Interviewer: The target is a nucleotide-binding universal stress protein of the UspA family, from Halobacteria.

Its sequence: MDLLVALDDSEPGWAALEYALEEHPEADITVTHVVDLSESGYGEFAHLGSDTMAERRRERAEELFEEARERATGREPPAEIETELLEGPPATEIIELAAERGVDRICVGSHGRTGVSRILLGSVAERIARRAPVPVTIVR

The starting antibody Fv: VH: QVQLVQSGAEVRKPGASVKVSCKASGDTFSKDRVSWVRQAPGQGLEWMGSIDLLFDSAAYAQKFQGRVTITADESTSTAYMELSSLRSEDTAIYYCARFDLGLVSADSWGKGTLVTVSS VL: DIQMTQSPSTLSASIGDRVTITCRASEGNPKTFAWYQQKPGKAPKLLIYKGSNLQSGAPSRFSGSGSGTDFTLTISSLQPDDFATYYCQQYRRRILTFGGGTKLEIK

In silico complex, binder last:
């Protein structure tokens, strides 16, 4: 079973990874994170050049992946995951990676870091659920 | 379960353009990727490009970049392939196919459209 | 773009034979590999998807396998309906690439 987990640094995002590791211990798991470079001009990096902002976001993504690996290897039995950093519109890139890797299922958190969407399904998760060509598990 | 109905045979002169249509039936067209594949007489299959209707984006084979334009009209469930600057080597059957991202393959094909380029 | 080498280009075989057709891709993986059958005057038909999965309605005598960049289509016992041209396909980074084809003929 080949499984794709879309991870960000949010409670539902980490819950999606933990669900995948717990419920599918024999699966080949790829953990992905998508950097949306169109957003980089509005955040804490707004004063930096586009190359510098991209570098900073990649560094943060690698920190995220290292934490994901630590959680996977800390299990009994230890699990190994692959990681993939993507750039672009999140739902689009996740679905394309799922196709490229020929995955059997996608796991995603119900929303991202913003508290505004805690009751409603986040826009990325909704787009994946409506449009993915494989089963999608949405974790809260 | 998707059925693809293609437009009829075309005859063109060198230097002209041709536009082939592919109408999908069924209730999942907006989620589909449509691929265009041609086959010259006695030759193999050659991918030209695809359009992803959900993301309104097209990808093209390097060989056809600049000569092919693939578009879609969601309201009529129809995809189009336009090939410009035609040459005799472009004489071929042009297929549309539904590319299923879950199968990572083309699981439904139109019957093909013969395009003949002759002076 | 991916380079695909399909062999043989033509294969003569008898009914009942075990037939093997191979493809080698310059890059890619088994999970994005497919096989198609095409009869004269007809559109291609999907046989095997994601390397080894038999398409619904395809005969069980067809099987696909592969590792790395080497892929095979096997027909365990050739039937009259199997005389056709076969194409492999790889998908990568939104690009489709087909092999050159193998024409399977009656010996």
């Amino acid at each position: 079973m080949d499984l794709l987990v879309a991870l960000d640094d949010s409670e539902p995002g980490w819950a999606a990874l933990e669900y995948a590791l717990e419920e599918h211990p024999e699966a080949d798991i790829t953990v992905t994170h998508v950097v949306d470079l169109s957003e980089s001009g509005y955040g804490e990096f707004a004063h930096l050049g586009s190359d510098t902002m991209a570098e900073r976001r990649r560094e943060r993504a690698e920190e995220l992946f290292e934490e994901a690996r630590e959680r996977a290897t800390g299990r009994e039995p230890p699990a190994e995951i692959e990681t993939e950093l993507l750039e672009g519109p999140p739902a689009t890139e996740i679905i394309e990676l799922a196709a490229e890797r020929g995955v059997d299922r996608i796991c995603v958190g119900s929303h991202g870091r913003t508290g505004v969407s805690r009751i409603l399904l986040g826009s990325v998760a909704e787009r994946i659920a409506r449009r993915a060509p494989v089963p999608v598990t949405i974790v809260r | 379960q998707v059925q693809l109905v293609q437009s009829g045979a075309e005859v063109r002169k060198p230097g002209a353009s041709v536009k082939v249509s592919c109408k999908a039936s069924g209730d999942t067209f907006s989620k589909d990727r449509v691929s265009w594949v041609r086959q010259a007489p006695g030759q193999g299959l050659e991918w030209m490009g695809s359009i992803d209707l959900l993301f309104d984006s097209a990808a093209y084979a390097q060989k056809f970049q600049g000569r092919v334009t693939i578009t879609a009209d969601e309201s009529t469930s129809t995809a189009y392939m336009e090939l410009s600057s035609l040459r005799s080597e472009d004489t071929a059957i042009y297929y549309c196919a539904r590319f299923d991202l879950g199968l990572v393959s083309a699981d439904s094909w139109g019957k093909g459209t013969l395009v003949t380029v002759s002076s | 773009d991916i380079q695909m080498t399909q062999s043989p280009s033509t294969l003569s075989a008898s009914i009942g034979d075990r037939v093997t057709i191979t493809c080698r891709a310059s890059e890619g993986n088994p999970k994005t590999f497919a096989w198609y059958q095409q009869k004269p005057g007809k559109a291609p038909k999907l046989l095997i998807y994601k390397g080894s999965n038999l398409q619904s309605g395809a005969p069980s005598r067809f099987s696909g396998s592969g590792s790395g960049t080497d892929f095979t289509l096997t027909i365990s016992s050739l039937q009259p309906d199997d005389f056709a041209t076969y194409y492999c396909q790889q998908y990568r980074r939104r690009i489709l690439t087909f092999g050159g084809g193998t024409k399977l003929e009656i010996k």

Designer: Every structure and change in binding I describe is computed, not measured.

Interviewer: The first mutant has tyrosine in place of H:Leu101, numbering sequentially along each chain, with H: for heavy, L: for light and no prefix for the target. This CDR-H3 leucine rests against Ala99 and Pro133. What is the expected effect on binding?

Designer: It is expected to diminish binding. No reliable pose emerges, so I can only suggest that the larger, more polar ring fits poorly here.

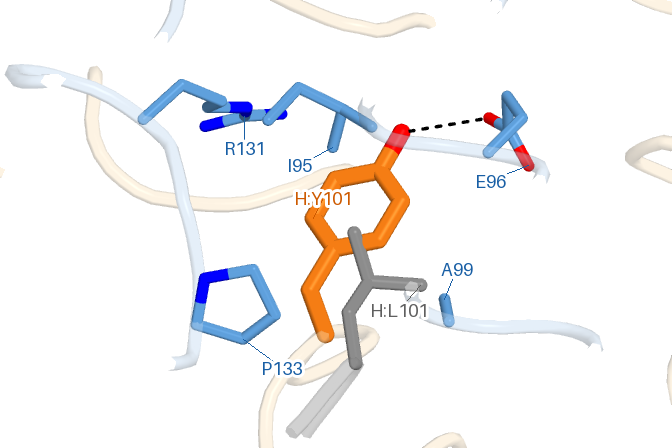
Tyrosine in place of H:Leu101 near Ala99 and Pro133, with the old side chain gray, the new one orange and target residues blue. These views use one predicted model apiece and draw its polar contacts as dashes; a bond that most other predictions lack is treated as absent in the text.

Interviewer: Consider isoleucine in place of H:Arg33, which forms a salt bridge with Glu96, and methionine in place of L:Leu96, which has no steady contact. Do they raise, lower or preserve binding?

Designer: They are predicted to lower it, and the pose is uncertain. Isoleucine cannot pair with a carboxylate, a plausible cause, though the two mutations aren't separated.

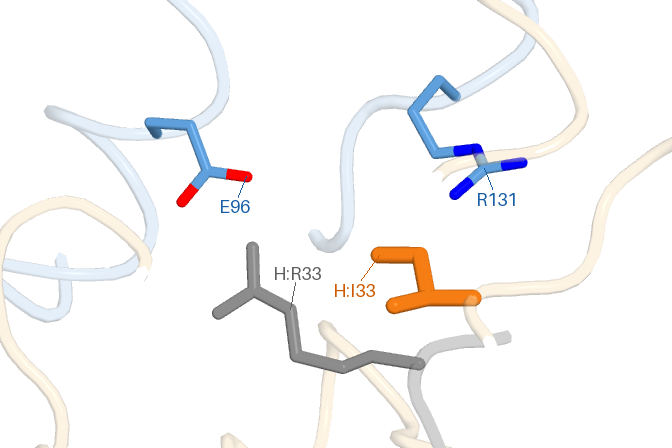
Isoleucine in place of H:Arg33, with Glu96 and Arg131.

Interviewer: Back on the starting design, take methionine in place of H:Phe55 and aspartate in place of L:Arg93. The phenylalanine lies against Thr92 and Ile95, and the arginine grazes Glu100. Should I worry about binding?

Designer: Yes, it is predicted to worsen, with no trustworthy pose. Aspartate could be repelled by Glu100, or flexible methionine could cover the patch less well.

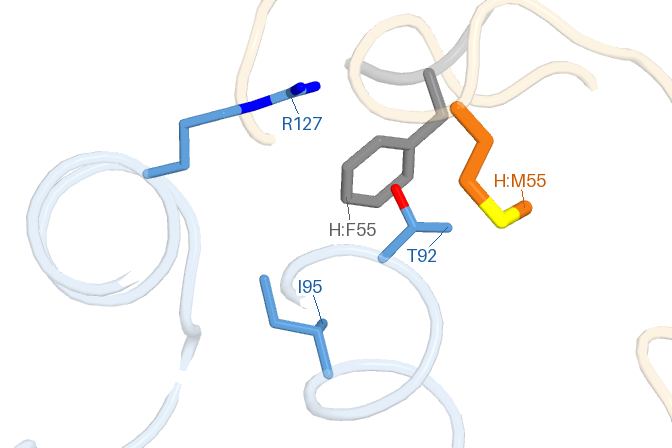
Methionine in place of H:Phe55, with Thr92, Ile95 and Arg127.

Interviewer: Compare the running best with a mutant carrying isoleucine in place of H:Arg33 and leucine in place of H:Phe55, altering the partners of Glu96, Thr92 and Ile95. Which binds more tightly?

Designer: The running best, by prediction. The mutant has no dependable pose. Losing the salt bridge may be enough, so this says little about leucine itself.

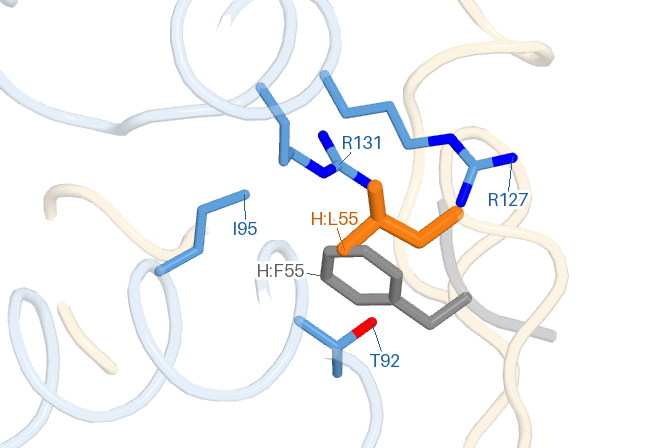
Leucine in place of H:Phe55, with Thr92, Ile95, Arg127 and Arg131.

Interviewer: Take glutamine in place of H:Arg33, the partner of Glu96, and lysine in place of L:Arg93, at the edge of Glu100. Is that likely to be stickier?

Designer: No, it is predicted to be less sticky, and again the pose is unresolved. Lysine keeps its position's charge while glutamine doesn't, so I suspect the loss of the arginine facing Glu96.

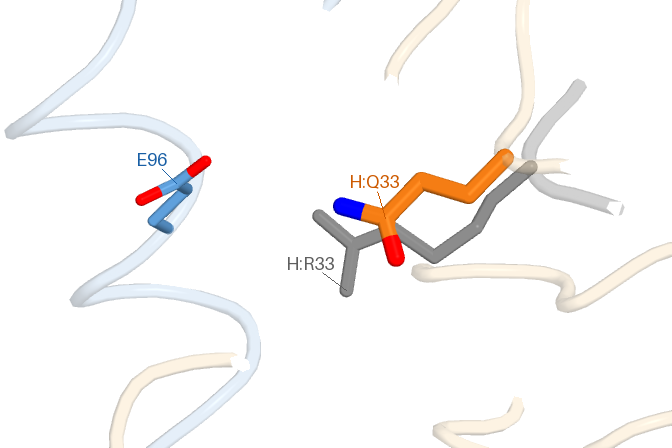
Glutamine in place of H:Arg33, with Glu96.

Interviewer: What do you expect from threonine in place of H:Phe55, which covers Thr92 and Ile95, together with asparagine in place of L:Lys31, which has a salt bridge to Asp2?

Designer: They are expected to enhance binding, and this becomes the running best. The threonine only brushes Thr92, while the asparagine hydrogen-bonds to the backbone of Arg101. H:Leu101 loosens from Pro133, and L:Lys50 leaves Gly102. A short amide may suit the backbone at this helix end, but neither mutation can take the credit alone.

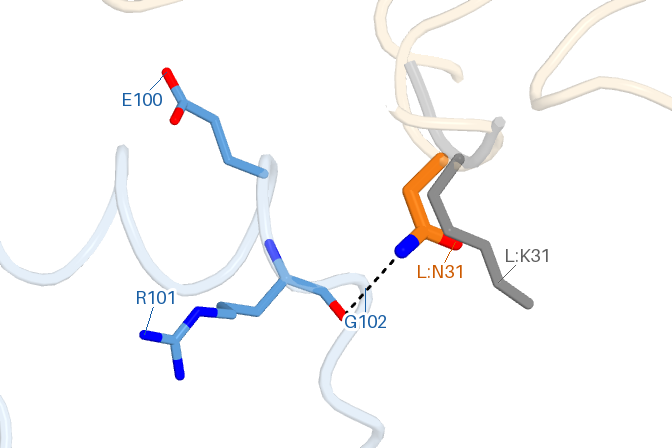
Asparagine in place of L:Lys31 near Glu100, Arg101 and Gly102, with the old binder laid onto the new pose.

Interviewer: On that design, consider methionine in place of H:Leu53 and tyrosine in place of H:Leu101. The first leucine has no steady contact, and the second now skims Ile95, Glu96, Ala99 and Pro133. Is binding raised, lowered or preserved?

Designer: Roughly preserved, in the model, so the running best stays. The methionine finds no partner. The tyrosine lies against Ile95, Glu96 and Pro133 and hydrogen-bonds to Glu96, and L:Arg94 gains a salt bridge with Glu93. The small H:Thr55 may leave room for the ring, yet the added contacts bring no clear gain.

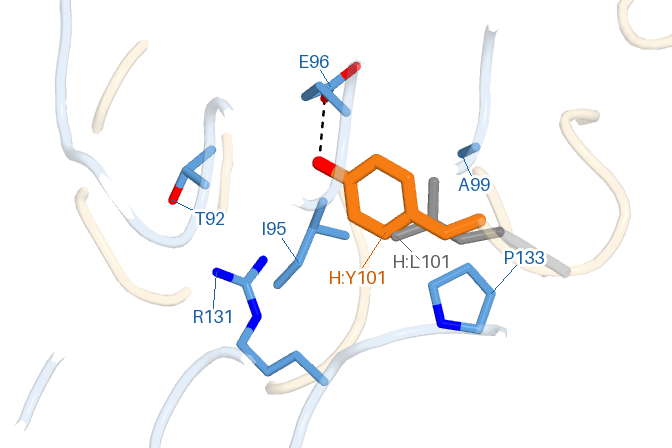
Tyrosine in place of H:Leu101, with Ile95, Glu96, Ala99 and Pro133.

Interviewer: Should I worry about isoleucine in place of H:Ser30 and asparagine in place of H:Lys31? Those CDR-H1 residues lightly touch Arg131 and Arg130, respectively.

Designer: No, they are predicted to leave binding about the same, and neither is kept. The isoleucine makes no steady contact, the asparagine forms a backbone hydrogen bond with Arg131, and the bridge from L:Arg94 to Glu93 appears again. These side chains probably sit too near the rim to matter much.

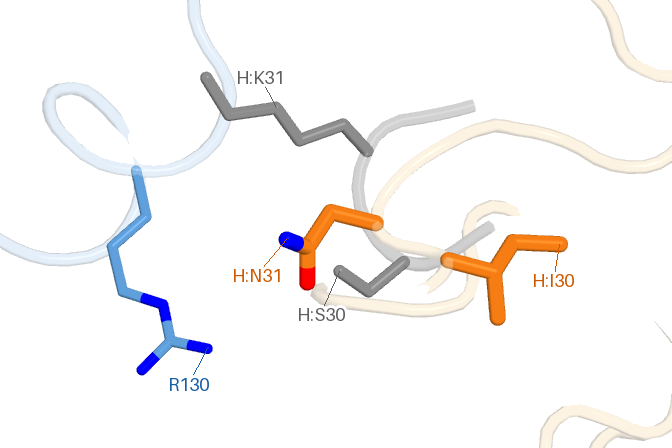
Isoleucine in place of H:Ser30 and asparagine in place of H:Lys31, with Arg130.

Interviewer: Now put phenylalanine in place of both H:Leu101, loosely set between Ile95 and Pro133, and H:Val104, which rests on Ala99. Which binds more tightly, this or the running best?

Designer: The running best, by a wide predicted margin. The mutant yields no credible pose. Two rigid rings may be too much bulk against the helix around Ala99.

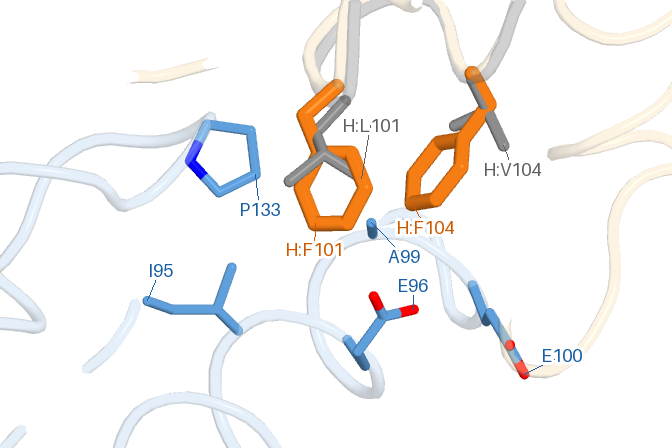
Phenylalanine in place of H:Leu101 and H:Val104 near Ala99 and Pro133, with the mutant laid onto the earlier design's pose.

Interviewer: Is leucine in place of H:Thr55, which only brushes Thr92, likely to make the binder stickier?

Designer: Yes, it is predicted to be much stickier, and it becomes the running best. This CDR-H2 leucine nestles against Ala91, Thr92, Ile95 and Arg131. H:Leu54 gains contact with Arg130, and H:Leu101 with Arg131 and Pro133, though H:Val104 leaves Ala99. As the only mutation, leucine earns the credit. It probably fills a nonpolar patch that threonine is too short to cover. Its earlier appearance came without H:Arg33, which may have masked the benefit.

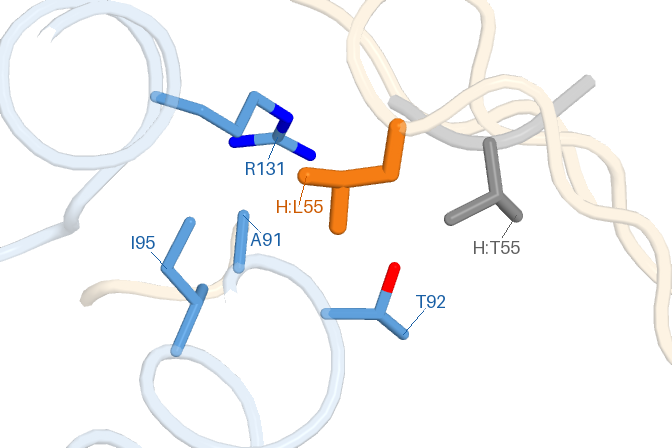
Leucine in place of H:Thr55, with Ala91, Thr92, Ile95 and Arg131.

Interviewer: Building on that, what is the expected effect of valine in place of both H:Leu53, which has no steady contact, and H:Ser57, which grazes Thr92?

Designer: They are expected to enhance binding, and both join the running best. Their own contacts don't explain it, since H:Val53 still has no partner and H:Val57 still only grazes Thr92. Elsewhere, H:Asp52 settles against Arg131 and L:Arg94 bridges to Glu93. The beta-branched valines might steady the loop, but that is conjecture.

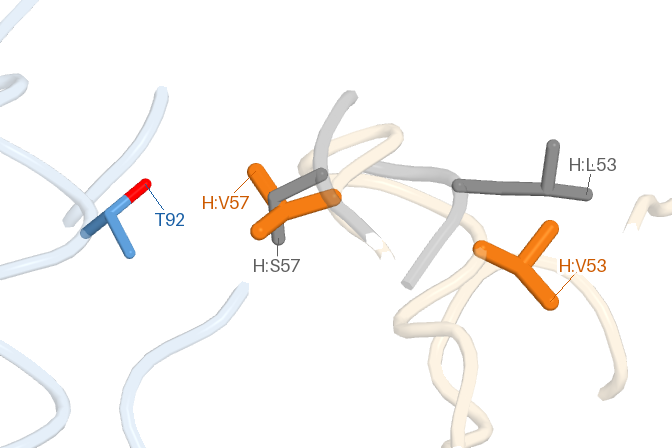
Valine in place of H:Leu53 and H:Ser57, with Thr92.

Interviewer: Consider tyrosine in place of H:Leu101, now against Ala99, Arg131 and Pro133, with alanine in place of H:Gly102, which just reaches Pro133. What happens to binding?

Designer: The prediction is that it drops sharply. The alanine still just reaches Pro133. The tyrosine contacts Ile95, Glu96, Arg131 and Pro133 and hydrogen-bonds to Glu96, but H:Leu55 shifts from Ile95 and Arg131 toward Arg127. The ring may be displacing that leucine, though the alanine could contribute too.

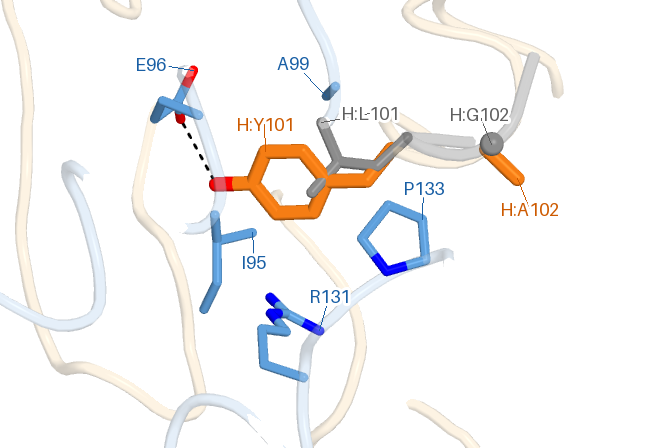
Tyrosine in place of H:Leu101 and alanine in place of H:Gly102, with Ile95, Glu96, Ala99, Arg131 and Pro133.

Interviewer: What about histidine in place of both H:Leu55 and L:Asn31? The leucine touches Thr92, Ile95 and Arg131 and has a backbone hydrogen bond with Arg127. The asparagine now bonds to the backbone of Ala99 and Glu100. Should I worry?

Designer: Yes, binding is predicted to worsen greatly. H:His55 touches and hydrogen-bonds to Thr92 alone, while L:His31 leans on Gly102 without the backbone bonds. H:Asp52 and H:Leu54 also lose their packing against Arg131 and Arg130. A polar ring seems a poor substitute at either site, though I can't divide the blame.

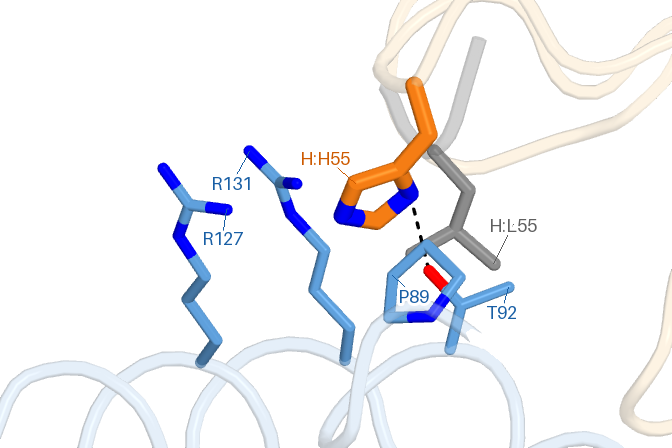
Histidine in place of H:Leu55 near Pro89, Thr92, Arg127 and Arg131, with the old binder laid onto the new pose.

Interviewer: Compare the running best with valine in place of H:Asp52, which forms a salt bridge with Arg131, plus isoleucine in place of H:Leu101, which meets Ala99, Arg131 and Pro133. Which binds more tightly?

Designer: The running best is predicted to be far tighter. The valine has no steady contact, the isoleucine keeps only Ala99, and H:Leu55 slips off Ile95 and Arg131. Arg131 thus loses both a countercharge and nonpolar cover, which probably explains the drop.

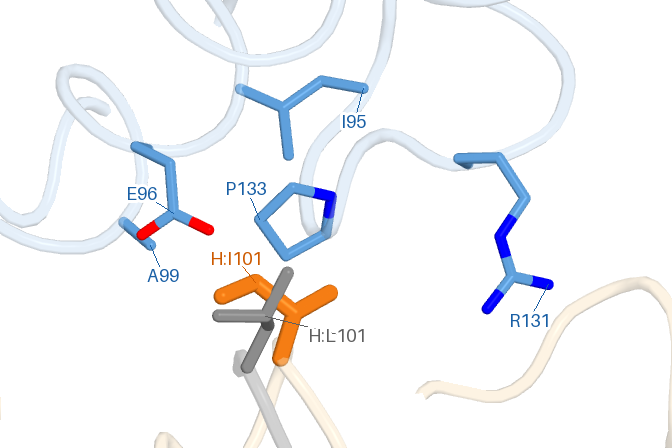
Isoleucine in place of H:Leu101, with Ile95, Glu96, Ala99, Arg131 and Pro133.

Interviewer: Take asparagine in place of H:Lys31, which skims Arg130 and Arg131, and isoleucine in place of H:Arg33, which pairs with Glu96 but also sits near the like-charged Arg131. Stickier?

Designer: No, much less sticky in the model. The asparagine makes its backbone hydrogen bond with Arg131, and the isoleucine hardly reaches that residue. The Glu96 bridge is gone, H:Asp52 stops leaning on Arg131, and H:Leu55 leaves Ile95 and Arg131. The asparagine seemed tolerated earlier, so I suspect the isoleucine.

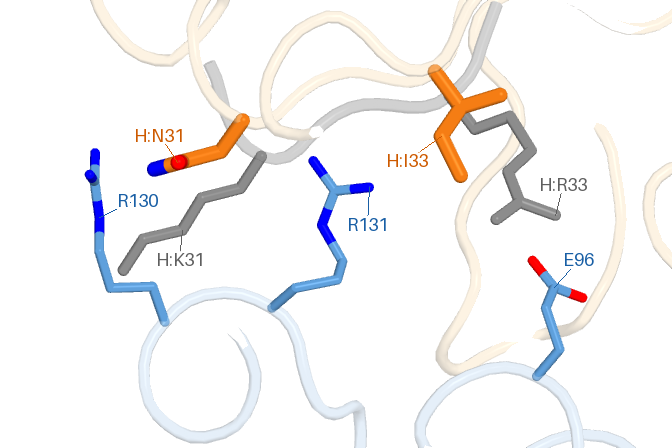
Asparagine in place of H:Lys31 and isoleucine in place of H:Arg33, with Glu96, Arg130 and Arg131.

Interviewer: What is the expected effect of tyrosine alone in place of H:Leu101, the contact for Ala99, Arg131 and Pro133 in the running best?

Designer: It is expected to diminish binding greatly, even without the alanine beside it. The ring again reaches Ile95, Glu96, Arg131 and Pro133 and bonds to Glu96, while H:Leu55 loses Ile95 and H:Asp52 loses its packing on Arg131. I infer that positions H:55 and H:101 compete for Ile95. That would explain why tyrosine seems tolerated only alongside H:Thr55, which has no hold there to lose.

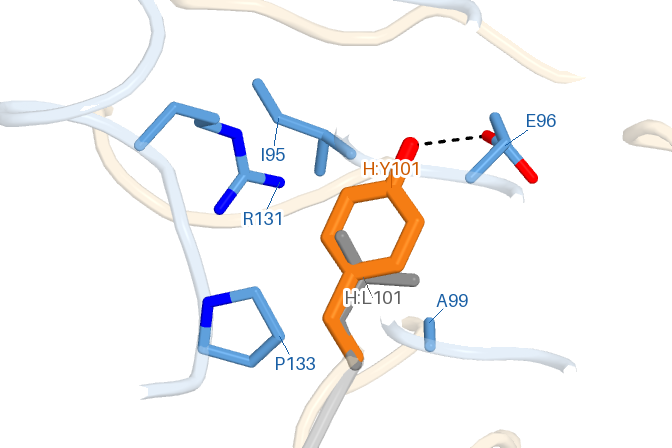
Tyrosine in place of H:Leu101, with Ile95, Glu96, Ala99, Arg131 and Pro133.

Interviewer: Consider isoleucine alone in place of H:Arg33, which lies between the opposite charge of Glu96 and the like charge of Arg131. Does it raise, lower or preserve binding?

Designer: It lowers predicted binding by a large margin. The isoleucine rests against Arg131, but the salt bridge vanishes, H:Leu55 loses Ile95 and L:Tyr91 loses its contact with Glu100. Pairing with Glu96 apparently outweighs any repulsion from Arg131, which fits every mutant lacking this arginine.

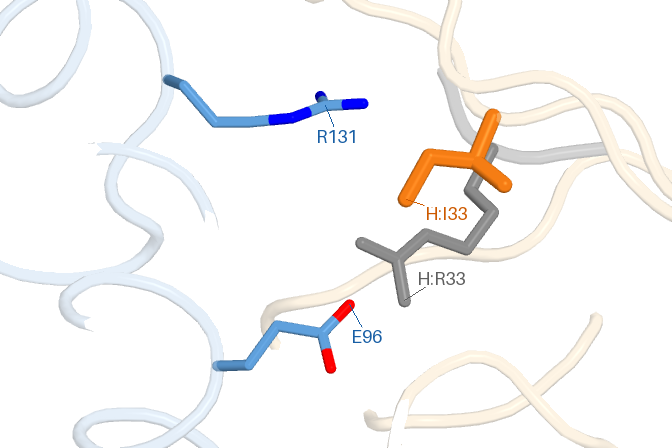
Isoleucine in place of H:Arg33, with Glu96 and Arg131.

Interviewer: Which design comes out best overall?

Designer: The one carrying H:Val53, H:Leu55, H:Val57 and L:Asn31. It is predicted to bind far better than the start, with a confidently modelled interface.

Its sequence: VH: QVQLVQSGAEVRKPGASVKVSCKASGDTFSKDRVSWVRQAPGQGLEWMGSIDVLLDVAAYAQKFQGRVTITADESTSTAYMELSSLRSEDTAIYYCARFDLGLVSADSWGKGTLVTVSS VL: DIQMTQSPSTLSASIGDRVTITCRASEGNPNTFAWYQQKPGKAPKLLIYKGSNLQSGAPSRFSGSGSGTDFTLTISSLQPDDFATYYCQQYRRRILTFGGGTKLEIK

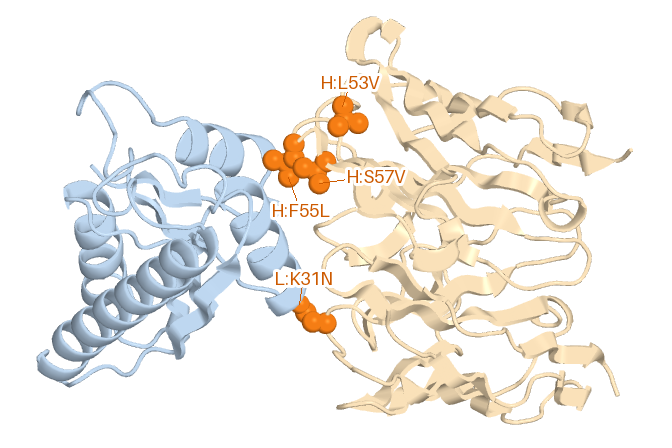
The whole final complex, with the target pale blue, the binder pale orange and side chains that differ from the start as orange spheres.

Interviewer: What does this target want from a binder?

Designer: The predictions favor a nonpolar center flanked by matched charges. Leucine at H:55 covers Thr92, Ile95 and Arg131, leucine at H:101 covers Ala99, Arg131 and Pro133, and H:Leu54 lies against Arg130 and Arg131. Around them, H:Arg33 pairs with Glu96, H:Asp52 with Arg131 and L:Arg94 with Glu93. The light chain adds hydrogen bonds, from L:Tyr91 to Glu96 and from L:Asn29 and L:Asn31 to the backbone around Glu100. The valines at H:53 and H:57 are favored as a pair, for unclear reasons.

The predictions argue against removing the charge at H:33 and against an aromatic ring at H:101 beside H:Leu55. Less certainly, because those mutations come in pairs, they disfavor histidine at H:55 or L:31, valine at H:52, isoleucine at H:101 and phenylalanine at H:104. Above all, they favor keeping H:Leu55 seated on Ile95 over adding contacts that displace it.